# Mutating a minibinder against a Streptomyces acyl carrier protein

Target, acyl carrier protein from Streptomyces: MKAPVPDIQDLTKLCGDVIGVAPPTADANFIEIGGDSLMALRIATLIEERWGIAVEASDILFAESFAEVHAEIAALPLSKG

Starting minibinder: PHELVRRAAEVPKLPTSKDRAELMKEVAEEIKNRSTNPEVIDIASQLIKVLEDAIAPPDGSPKKMLFHLLVLRDLLFLFMN

Backbone model:
């Protein structure tokens, strides 16, 4: 069985790298740690580049926590495969 | 620059998601054409591409519309400063 999606550590490291902070915890809120709309757009682009997953940047910006973003990615209806 | 802000403020008042995305795209294109800052040009280009995907076919998602407006607002701020 493959893991074709980022795990929570992959996601939080990527988001921390883009914002310029240490990797946040899964329950952290993207905006509260300094995330903004431009960063959300860039993160969505990077996720697509690295994993081939078309995540909505708005889902990143407006999520209550990174755990929610991860759950939305994992629940995407037609993962390739 | 104040005229672009006023045009952007009209976006939420437009009746359809297509009209809103088209006006946001017009503002982003004007920013791209007038800026000499490569960061502003790059962000404007990314926003234009995302908005083109939301025009054909029209995407009426309120969450995505809010996200695009926030990106446009932050882009305008960067362009003007």
């Amino acid at each position: 069985m493959k893991a074709p999606v980022p795990d929570i550590q992959d996601l939080t490291k990527l988001c921390g790298d883009v914002i310029g902070v240490a990797p946040p915890t899964a329950d952290a809120n993207f905006i509260e740690i300094g995330g903004d709309s431009l960063m959300a757009l860039r993160i969505a682009t990077l996720i697509e580049e690295r994993w081939g997953i078309a995540v909505e940047a708005s889902d990143i910006l407006f999520a209550e926590s990174f755990a929610e973003v991860h759950a939305e990615i994992a629940a995407l209806p037609l993962s390739k495969g | 620059p104040h005229e672009l802000v006023r045009r952007a403020a009209e976006v939420p008042k437009l009746p359809t998601s297509k009209d809103r995305a088209e006006l946001m795209k017009e503002v982003a294109e004007e920013i791209k054409n007038r800026s000499t800052n490569p960061e502003v040009i790059d962000i404007a280009s990314q926003l234009i591409k995302v908005l083109e995907d939301a025009i054909a076919p029209p995407d009426g998602s309120p969450k995505k519309m809010l996200f695009h407006l926030l990106v446009l607002r932050d882009l305008l701020f960067l362009f003007m400063n």

All structures and binding outcomes here are computed predictions, not measurements.

## Trial 1: phenylalanine 67 to leucine, valine 71 to leucine, aspartate 74 to glutamate

Q: What do these conservative mutations in binder helix 4 do?

A: Predicted affinity decreases sharply. Binder Phe67 originally lies against target Ser37, Ala40, Leu41, Ala57, Ser58 and Leu61, while Val71 and Asp74 meet target Ser37 and Leu38. The variant cannot be placed reliably. Losing the broad ring may matter, but no mutation is isolated.

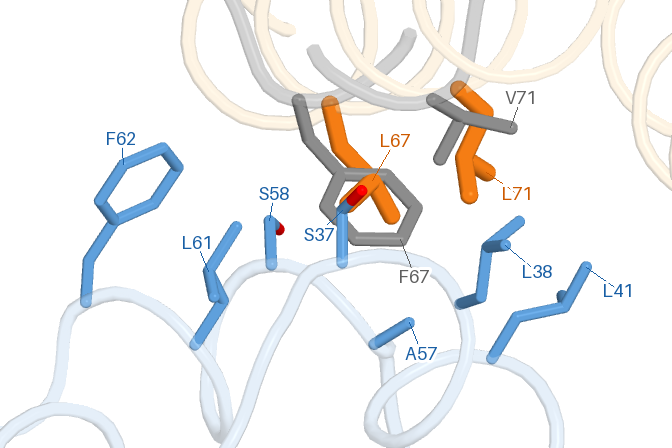
Phenylalanine 67 to leucine and valine 71 to leucine near target Ser37, Leu38 and Leu41, with old side chains gray, new ones orange and target residues blue. These views use one predicted model apiece and draw its polar contacts as dashes; the description keeps to bonds found in a majority of the models.

## Trial 2: leucine 78 to phenylalanine

Q: Does an aromatic ring late in helix 4 matter?

A: Predicted affinity is essentially unchanged. Neither side chain holds a lasting contact with the target, so the starting sequence remains the working design.

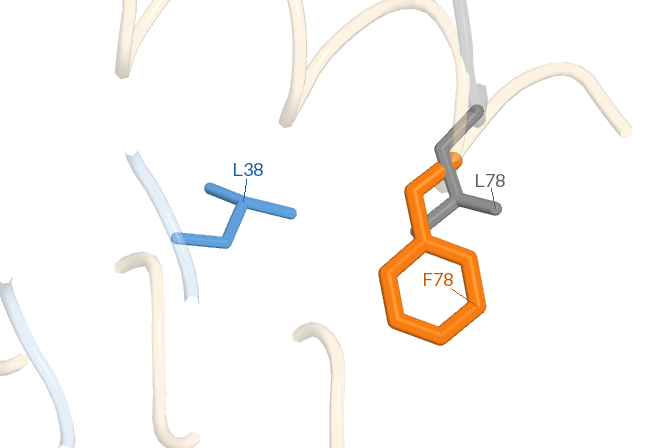
Leucine 78 to phenylalanine, with target Leu38.

## Trial 3: glutamine 46 to isoleucine, lysine 63 to glutamine, valine 71 to histidine

Q: How does this combination across helices 3 and 4 fare?

A: It is a far poorer predicted binder, with no dependable bound arrangement. Binder Gln46 originally touches target Leu41. Neutral glutamine cannot reproduce Lys63's salt bridge to target Asp59, and histidine may fit badly where Val71 meets target Ser37 and Leu38.

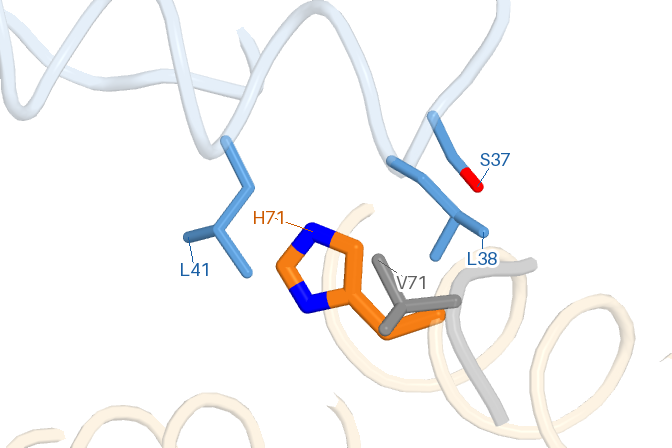
Valine 71 to histidine, overlaid on the earlier pose, with target Ser37, Leu38 and Leu41.

## Trial 4: aspartate 74 to asparagine

Q: What happens when this helix 4 acid becomes an amide?

A: The mutation is computed to be unfavorable. Binder Asp74 sits near the like charge of target Asp36, so neutralizing it looks attractive. However, it also hydrogen-bonds to target Ser37, and a carboxylate may be the stronger acceptor there. The variant's placement is too uncertain to confirm this.

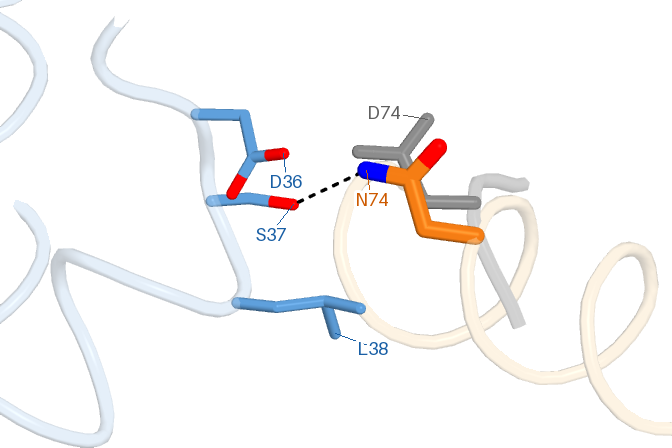
Aspartate 74 to asparagine, with target Asp36, Ser37 and Leu38.

## Trial 5: lysine 64 to serine, leucine 70 to valine, aspartate 74 to methionine

Q: How does helix 4 respond to having fewer charges?

A: Predicted affinity decreases greatly, and no convincing complex emerges. The mutations remove the groups that form a salt bridge with target Glu56 and a hydrogen bond with target Ser37, and shorten a side chain resting on target Phe62. Any could contribute.

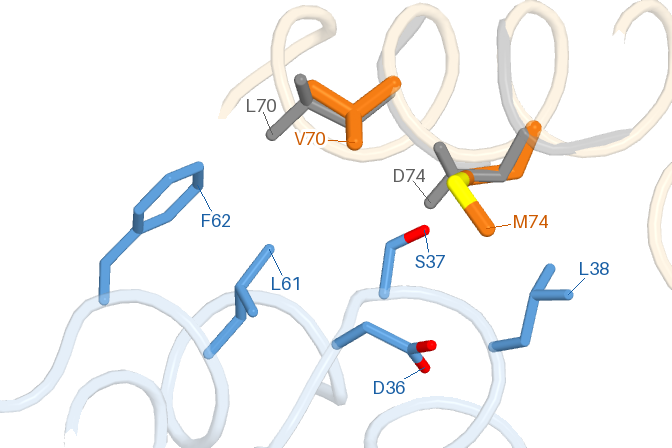
Leucine 70 to valine and aspartate 74 to methionine, overlaid on the earlier pose, with target Asp36, Ser37 and Phe62.

## Trial 6: isoleucine 43 to leucine, glutamine 46 to isoleucine

Q: What follows from making helix 3 more hydrophobic?

A: The variant is a better predicted binder and becomes the working design. Binder position 43 keeps target Leu38 and adds Arg42, while position 46 keeps target Leu41 and adds Thr45. Binder Asp42 also gains a salt bridge to target Arg42. Broader nonpolar packing plausibly helps, though neither mutation can be credited alone.

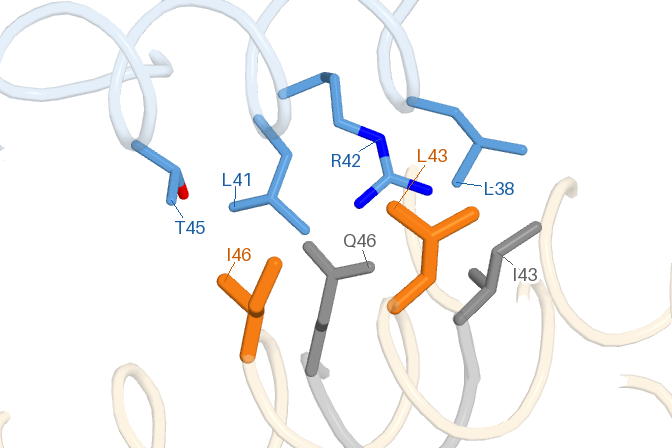
Isoleucine 43 to leucine and glutamine 46 to isoleucine, with target Leu38, Leu41, Arg42 and Thr45.

## Trial 7: isoleucine 46 to valine, lysine 63 to arginine, lysine 64 to asparagine

Q: What if position 46 shrinks while these helix 4 lysines change?

A: The combination is computed to be strongly unfavorable, leaving the binder's placement unresolved. Valine offers less surface for target Leu41 and Thr45, and asparagine cannot keep the salt bridge to target Glu56. Arginine retains the charge that pairs with target Asp59, but alters its geometry.

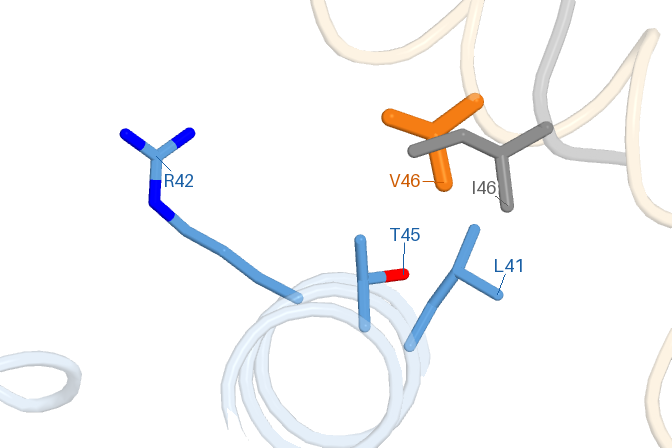
Isoleucine 46 to valine, with target Leu41, Arg42 and Thr45.

## Trial 8: aspartate 42 to serine, leucine 43 to phenylalanine

Q: What comes of shrinking one helix 3 residue and enlarging its neighbor?

A: Predicted affinity decreases. Binder Ser42 loses the salt bridge to target Arg42, and binder Phe43 keeps target Leu38 but also lets go of Arg42. Releasing that arginine is a likely cause.

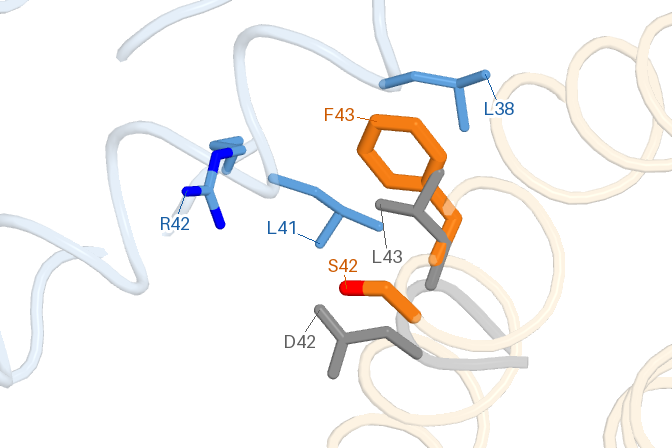
Aspartate 42 to serine and leucine 43 to phenylalanine, with target Leu38, Leu41 and Arg42.

## Trial 9: phenylalanine 67 to isoleucine

Q: How does a branched side chain compare with this helix 4 ring?

A: It makes a much poorer predicted binder, with no trustworthy pose. Binder Phe67 spans from target Ser37, Ala40 and Leu41 across to Ala57, Ser58, Leu61 and Phe62. Isoleucine is also hydrophobic, so the ring's size and flat shape probably matter.

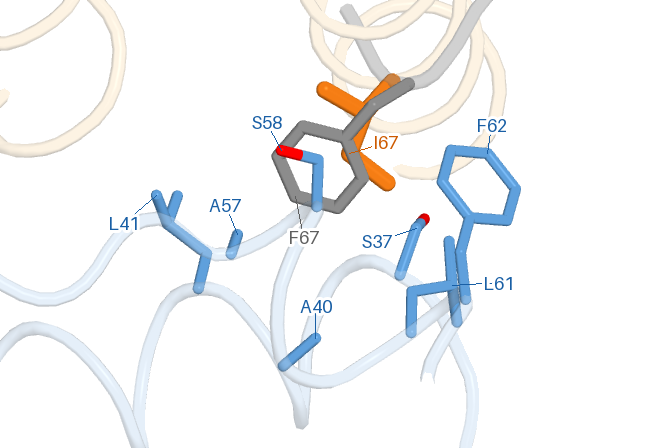
Phenylalanine 67 to isoleucine, with target Leu41, Ala57, Leu61 and Phe62.

## Trial 10: leucine 43 to serine

Q: What does a small polar residue do here in helix 3?

A: Predicted affinity decreases steeply. Binder Leu43 rests against target Leu38 and Arg42, which serine only grazes. A new contact between binder Val71 and target Leu41 does not compensate, suggesting that position 43 needs nonpolar bulk.

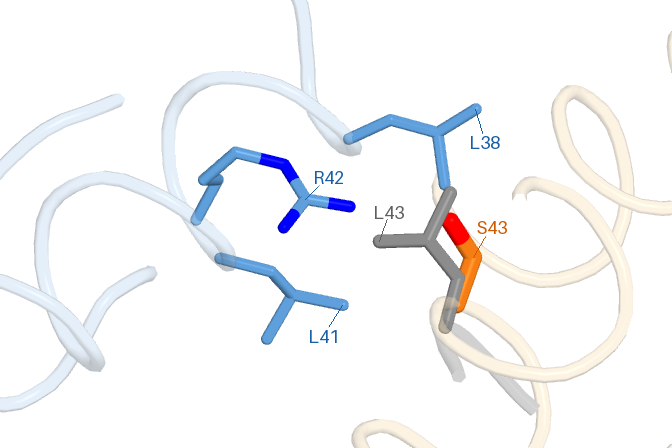
Leucine 43 to serine, with target Leu38, Leu41 and Arg42.

## Trial 11: isoleucine 46 to methionine, lysine 49 to arginine, leucine 78 to phenylalanine

Q: How do these charge-preserving mutations in helices 3 and 4 fare?

A: Predicted affinity increases, and all three enter the working design. Binder Met46 keeps target Leu41 and Thr45 and reaches Arg42, although binder Leu43 loses that arginine. Binder Arg49 makes no lasting contact, and position 78 still only brushes target Leu38. Flexible methionine is the likeliest contributor, but it is not tested alone.

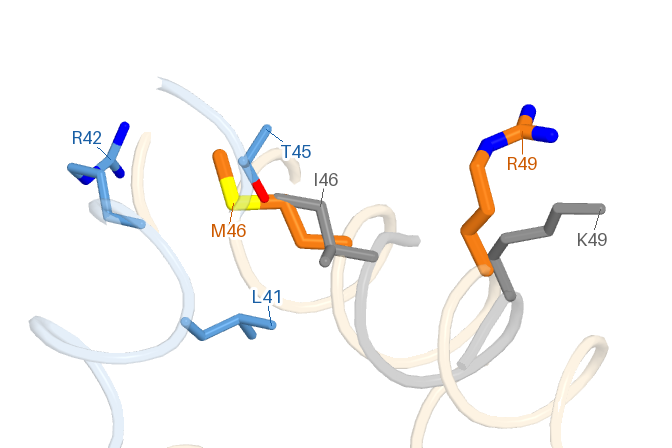
Isoleucine 46 to methionine and lysine 49 to arginine, with target Leu41, Arg42 and Thr45.

## Trial 12: phenylalanine 67 to methionine, leucine 70 to phenylalanine, aspartate 74 to glutamate

Q: What if the ring moves one turn along helix 4 and the acid lengthens?

A: This is computed to be highly unfavorable, and the bound orientation becomes uncertain. Binder Phe67's extensive packing is given up, while a ring arrives where Leu70 only skims target Ser37, Leu61 and Phe62. Glutamate may also misplace the hydrogen bond to target Ser37.

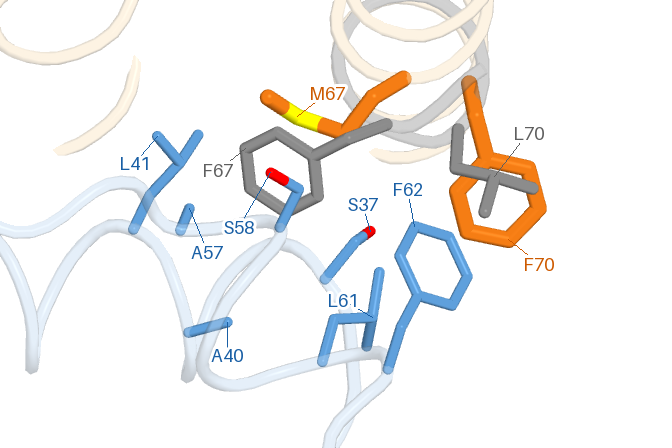
Phenylalanine 67 to methionine and leucine 70 to phenylalanine, with target Ser37, Leu41, Leu61 and Phe62.

## Trial 13: aspartate 42 to glutamate, leucine 43 to isoleucine, phenylalanine 77 to lysine

Q: What do conservative helix 3 mutations do alongside a new helix 4 charge?

A: The result is a far poorer predicted binder. Binder Glu42 keeps the bridge to target Arg42, Ile43 still meets target Leu38, and position 77 has no stable contact either way. Elsewhere, binder Met46 loses target Arg42, Phe67 loses target Ala40, Asp74 nears target Asp36, and Val71 gains a backbone hydrogen bond to target Ser37. These shifts do not clearly explain so large a drop.

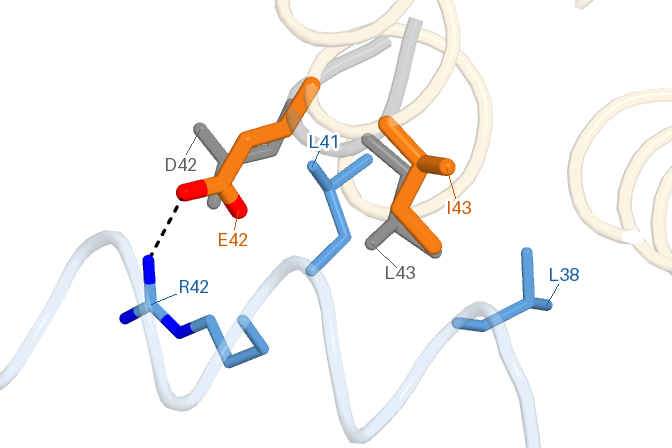
Aspartate 42 to glutamate and leucine 43 to isoleucine, with target Leu38, Leu41 and Arg42.

## Trial 14: aspartate 42 to tryptophan, methionine 46 to aspartate

Q: What happens when the acid moves one turn along helix 3?

A: There is a large decrease in predicted affinity. Binder Trp42 forfeits the salt bridge to target Arg42, and Asp46 keeps target Leu41 but loses Arg42 and Thr45. A charge against leucine probably pays for shedding water without gaining a partner.

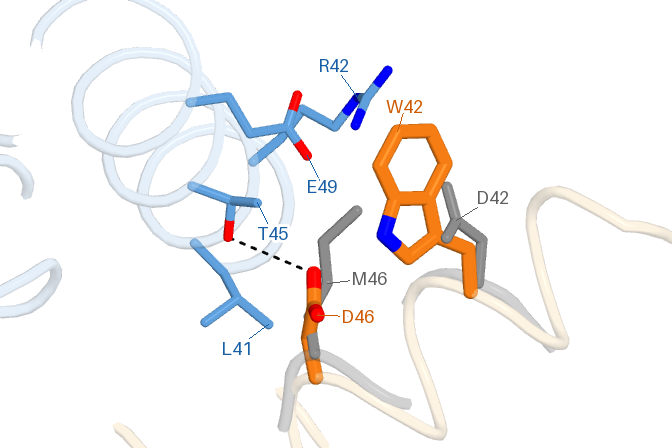
Aspartate 42 to tryptophan and methionine 46 to aspartate, with target Leu41, Arg42, Thr45 and Glu49.

## Trial 15: methionine 46 to leucine

Q: Does branching matter at this helix 3 position?

A: Leucine is computed to be unfavorable. It keeps target Leu41 and Thr45 but misses Arg42, suggesting that methionine's reach is useful. Other contacts shift too: binder Leu43 gains target Arg42, Phe78 gains target Leu38, Lys64 loses packing against target Glu56, and Asp74 approaches target Asp36.

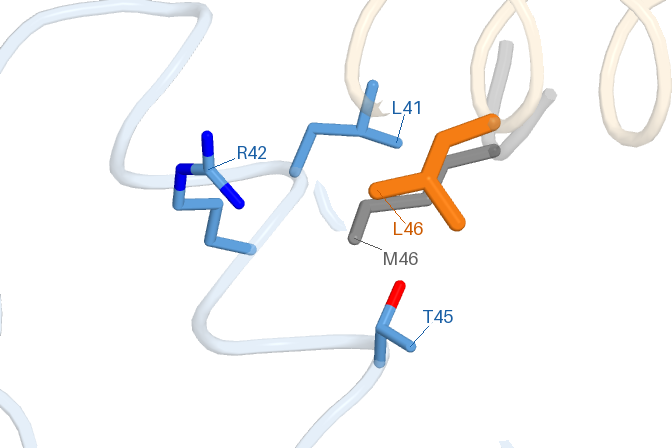
Methionine 46 to leucine, with target Leu41, Arg42 and Thr45.

## Trial 16: lysine 64 to tyrosine

Q: How does an aromatic residue fare early in helix 4?

A: Predicted affinity decreases sharply, and the binder has no well-defined placement. Its Lys64 normally lies against Glu56, in a target loop, forming a salt bridge. Tyrosine cannot supply the positive charge, and its bulk may also interfere.

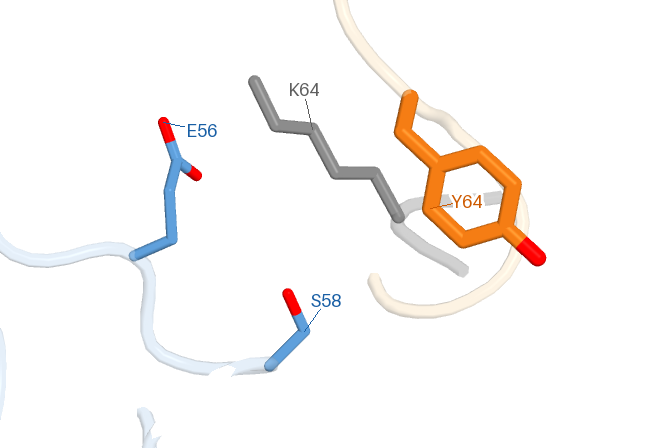
Lysine 64 to tyrosine, with target Glu56 and Ser58.

## Trial 17: isoleucine 31 to valine, leucine 43 to tyrosine

Q: What results from trimming a helix 2 side chain and adding a ring to helix 3?

A: The variant is a poorer predicted binder. Binder Tyr43 keeps target Leu38 and adds packing and a hydrogen bond with target Arg42, so its contacts do not explain the loss. Binder Asp74 moves near target Asp36, and position 31, outside the interface, might affect the binder's own fold.

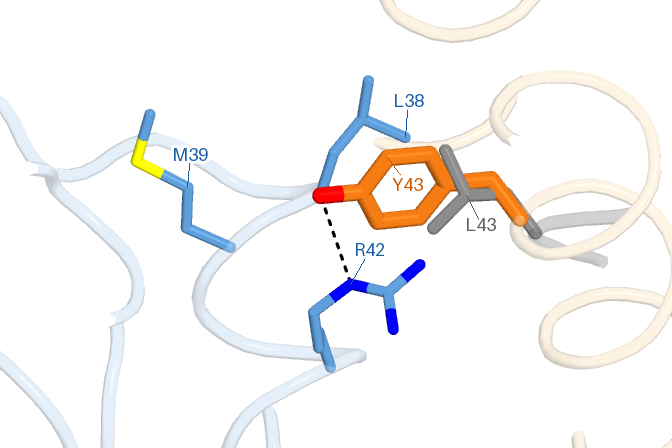
Leucine 43 to tyrosine, with target Leu38, Met39 and Arg42.

## Trial 18: leucine 47 to phenylalanine

Q: What does a larger hydrophobic residue do here in helix 3?

A: The mutation is computed to be favorable and joins the working design. Both side chains only graze target Leu41, while binder Phe78 gains target Leu38 and Phe67 loses target Ala40. Direct contacts offer little explanation; the ring may adjust how the binder's helices sit together.

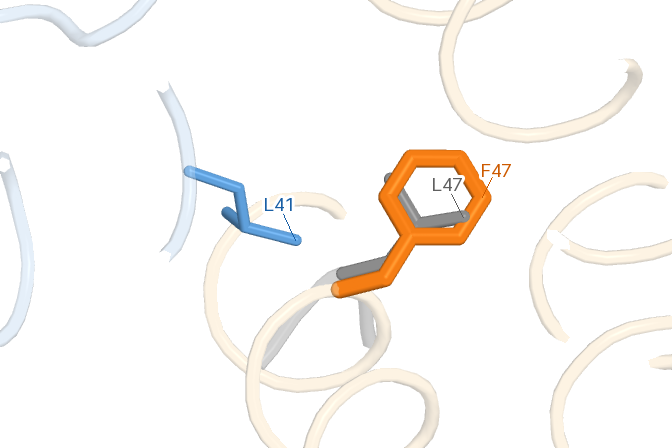
Leucine 47 to phenylalanine, with target Leu41.

## The resulting design

The best design comes from trial 18: PHELVRRAAEVPKLPTSKDRAELMKEVAEEIKNRSTNPEVIDLASMFIRVLEDAIAPPDGSPKKMLFHLLVLRDLLFFFMN

It carries isoleucine 43 to leucine, glutamine 46 to methionine, leucine 47 to phenylalanine, lysine 49 to arginine and leucine 78 to phenylalanine. It is a far better predicted binder than the start, with a confidently modelled interface.

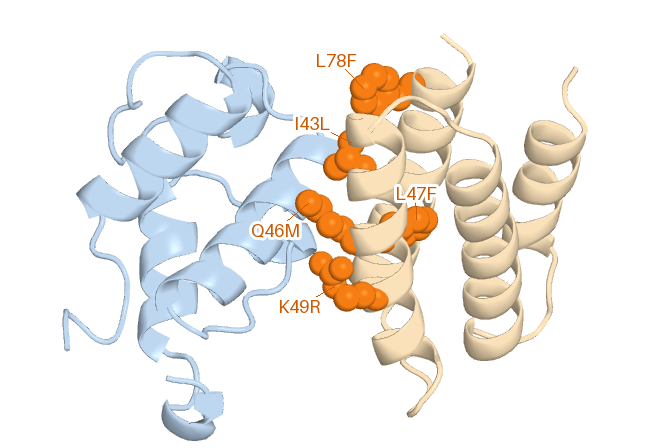
The final complex, with the target pale blue, the binder pale orange and side chains that differ from the start as orange spheres.

## What this target wants from a binder

On binder helix 4, the predictions favor phenylalanine at 67, spanning target Ser37 and the helix bearing Leu61 and Phe62. They favor keeping lysines at 63 and 64 opposite target Asp59 and Glu56, and aspartate at 74 for target Ser37, despite the nearby negative charge. Binder Leu66 and Leu70 cover target Phe62, Val71 meets target Ser37, and Phe78 meets target Leu38. Single mutations support the choices at 64, 67 and 74; the rest are less certain.

On binder helix 3, the predictions favor aspartate at 42 for target Arg42, leucine at 43 against target Leu38, methionine at 46 across target Leu41, Arg42 and Thr45, and phenylalanine at 47, perhaps indirectly.

They argue against losing the ring at 67, replacing the charges at 64 or 74, and placing short polar or acidic side chains against target Leu38 and Leu41 from binder positions 43 and 46.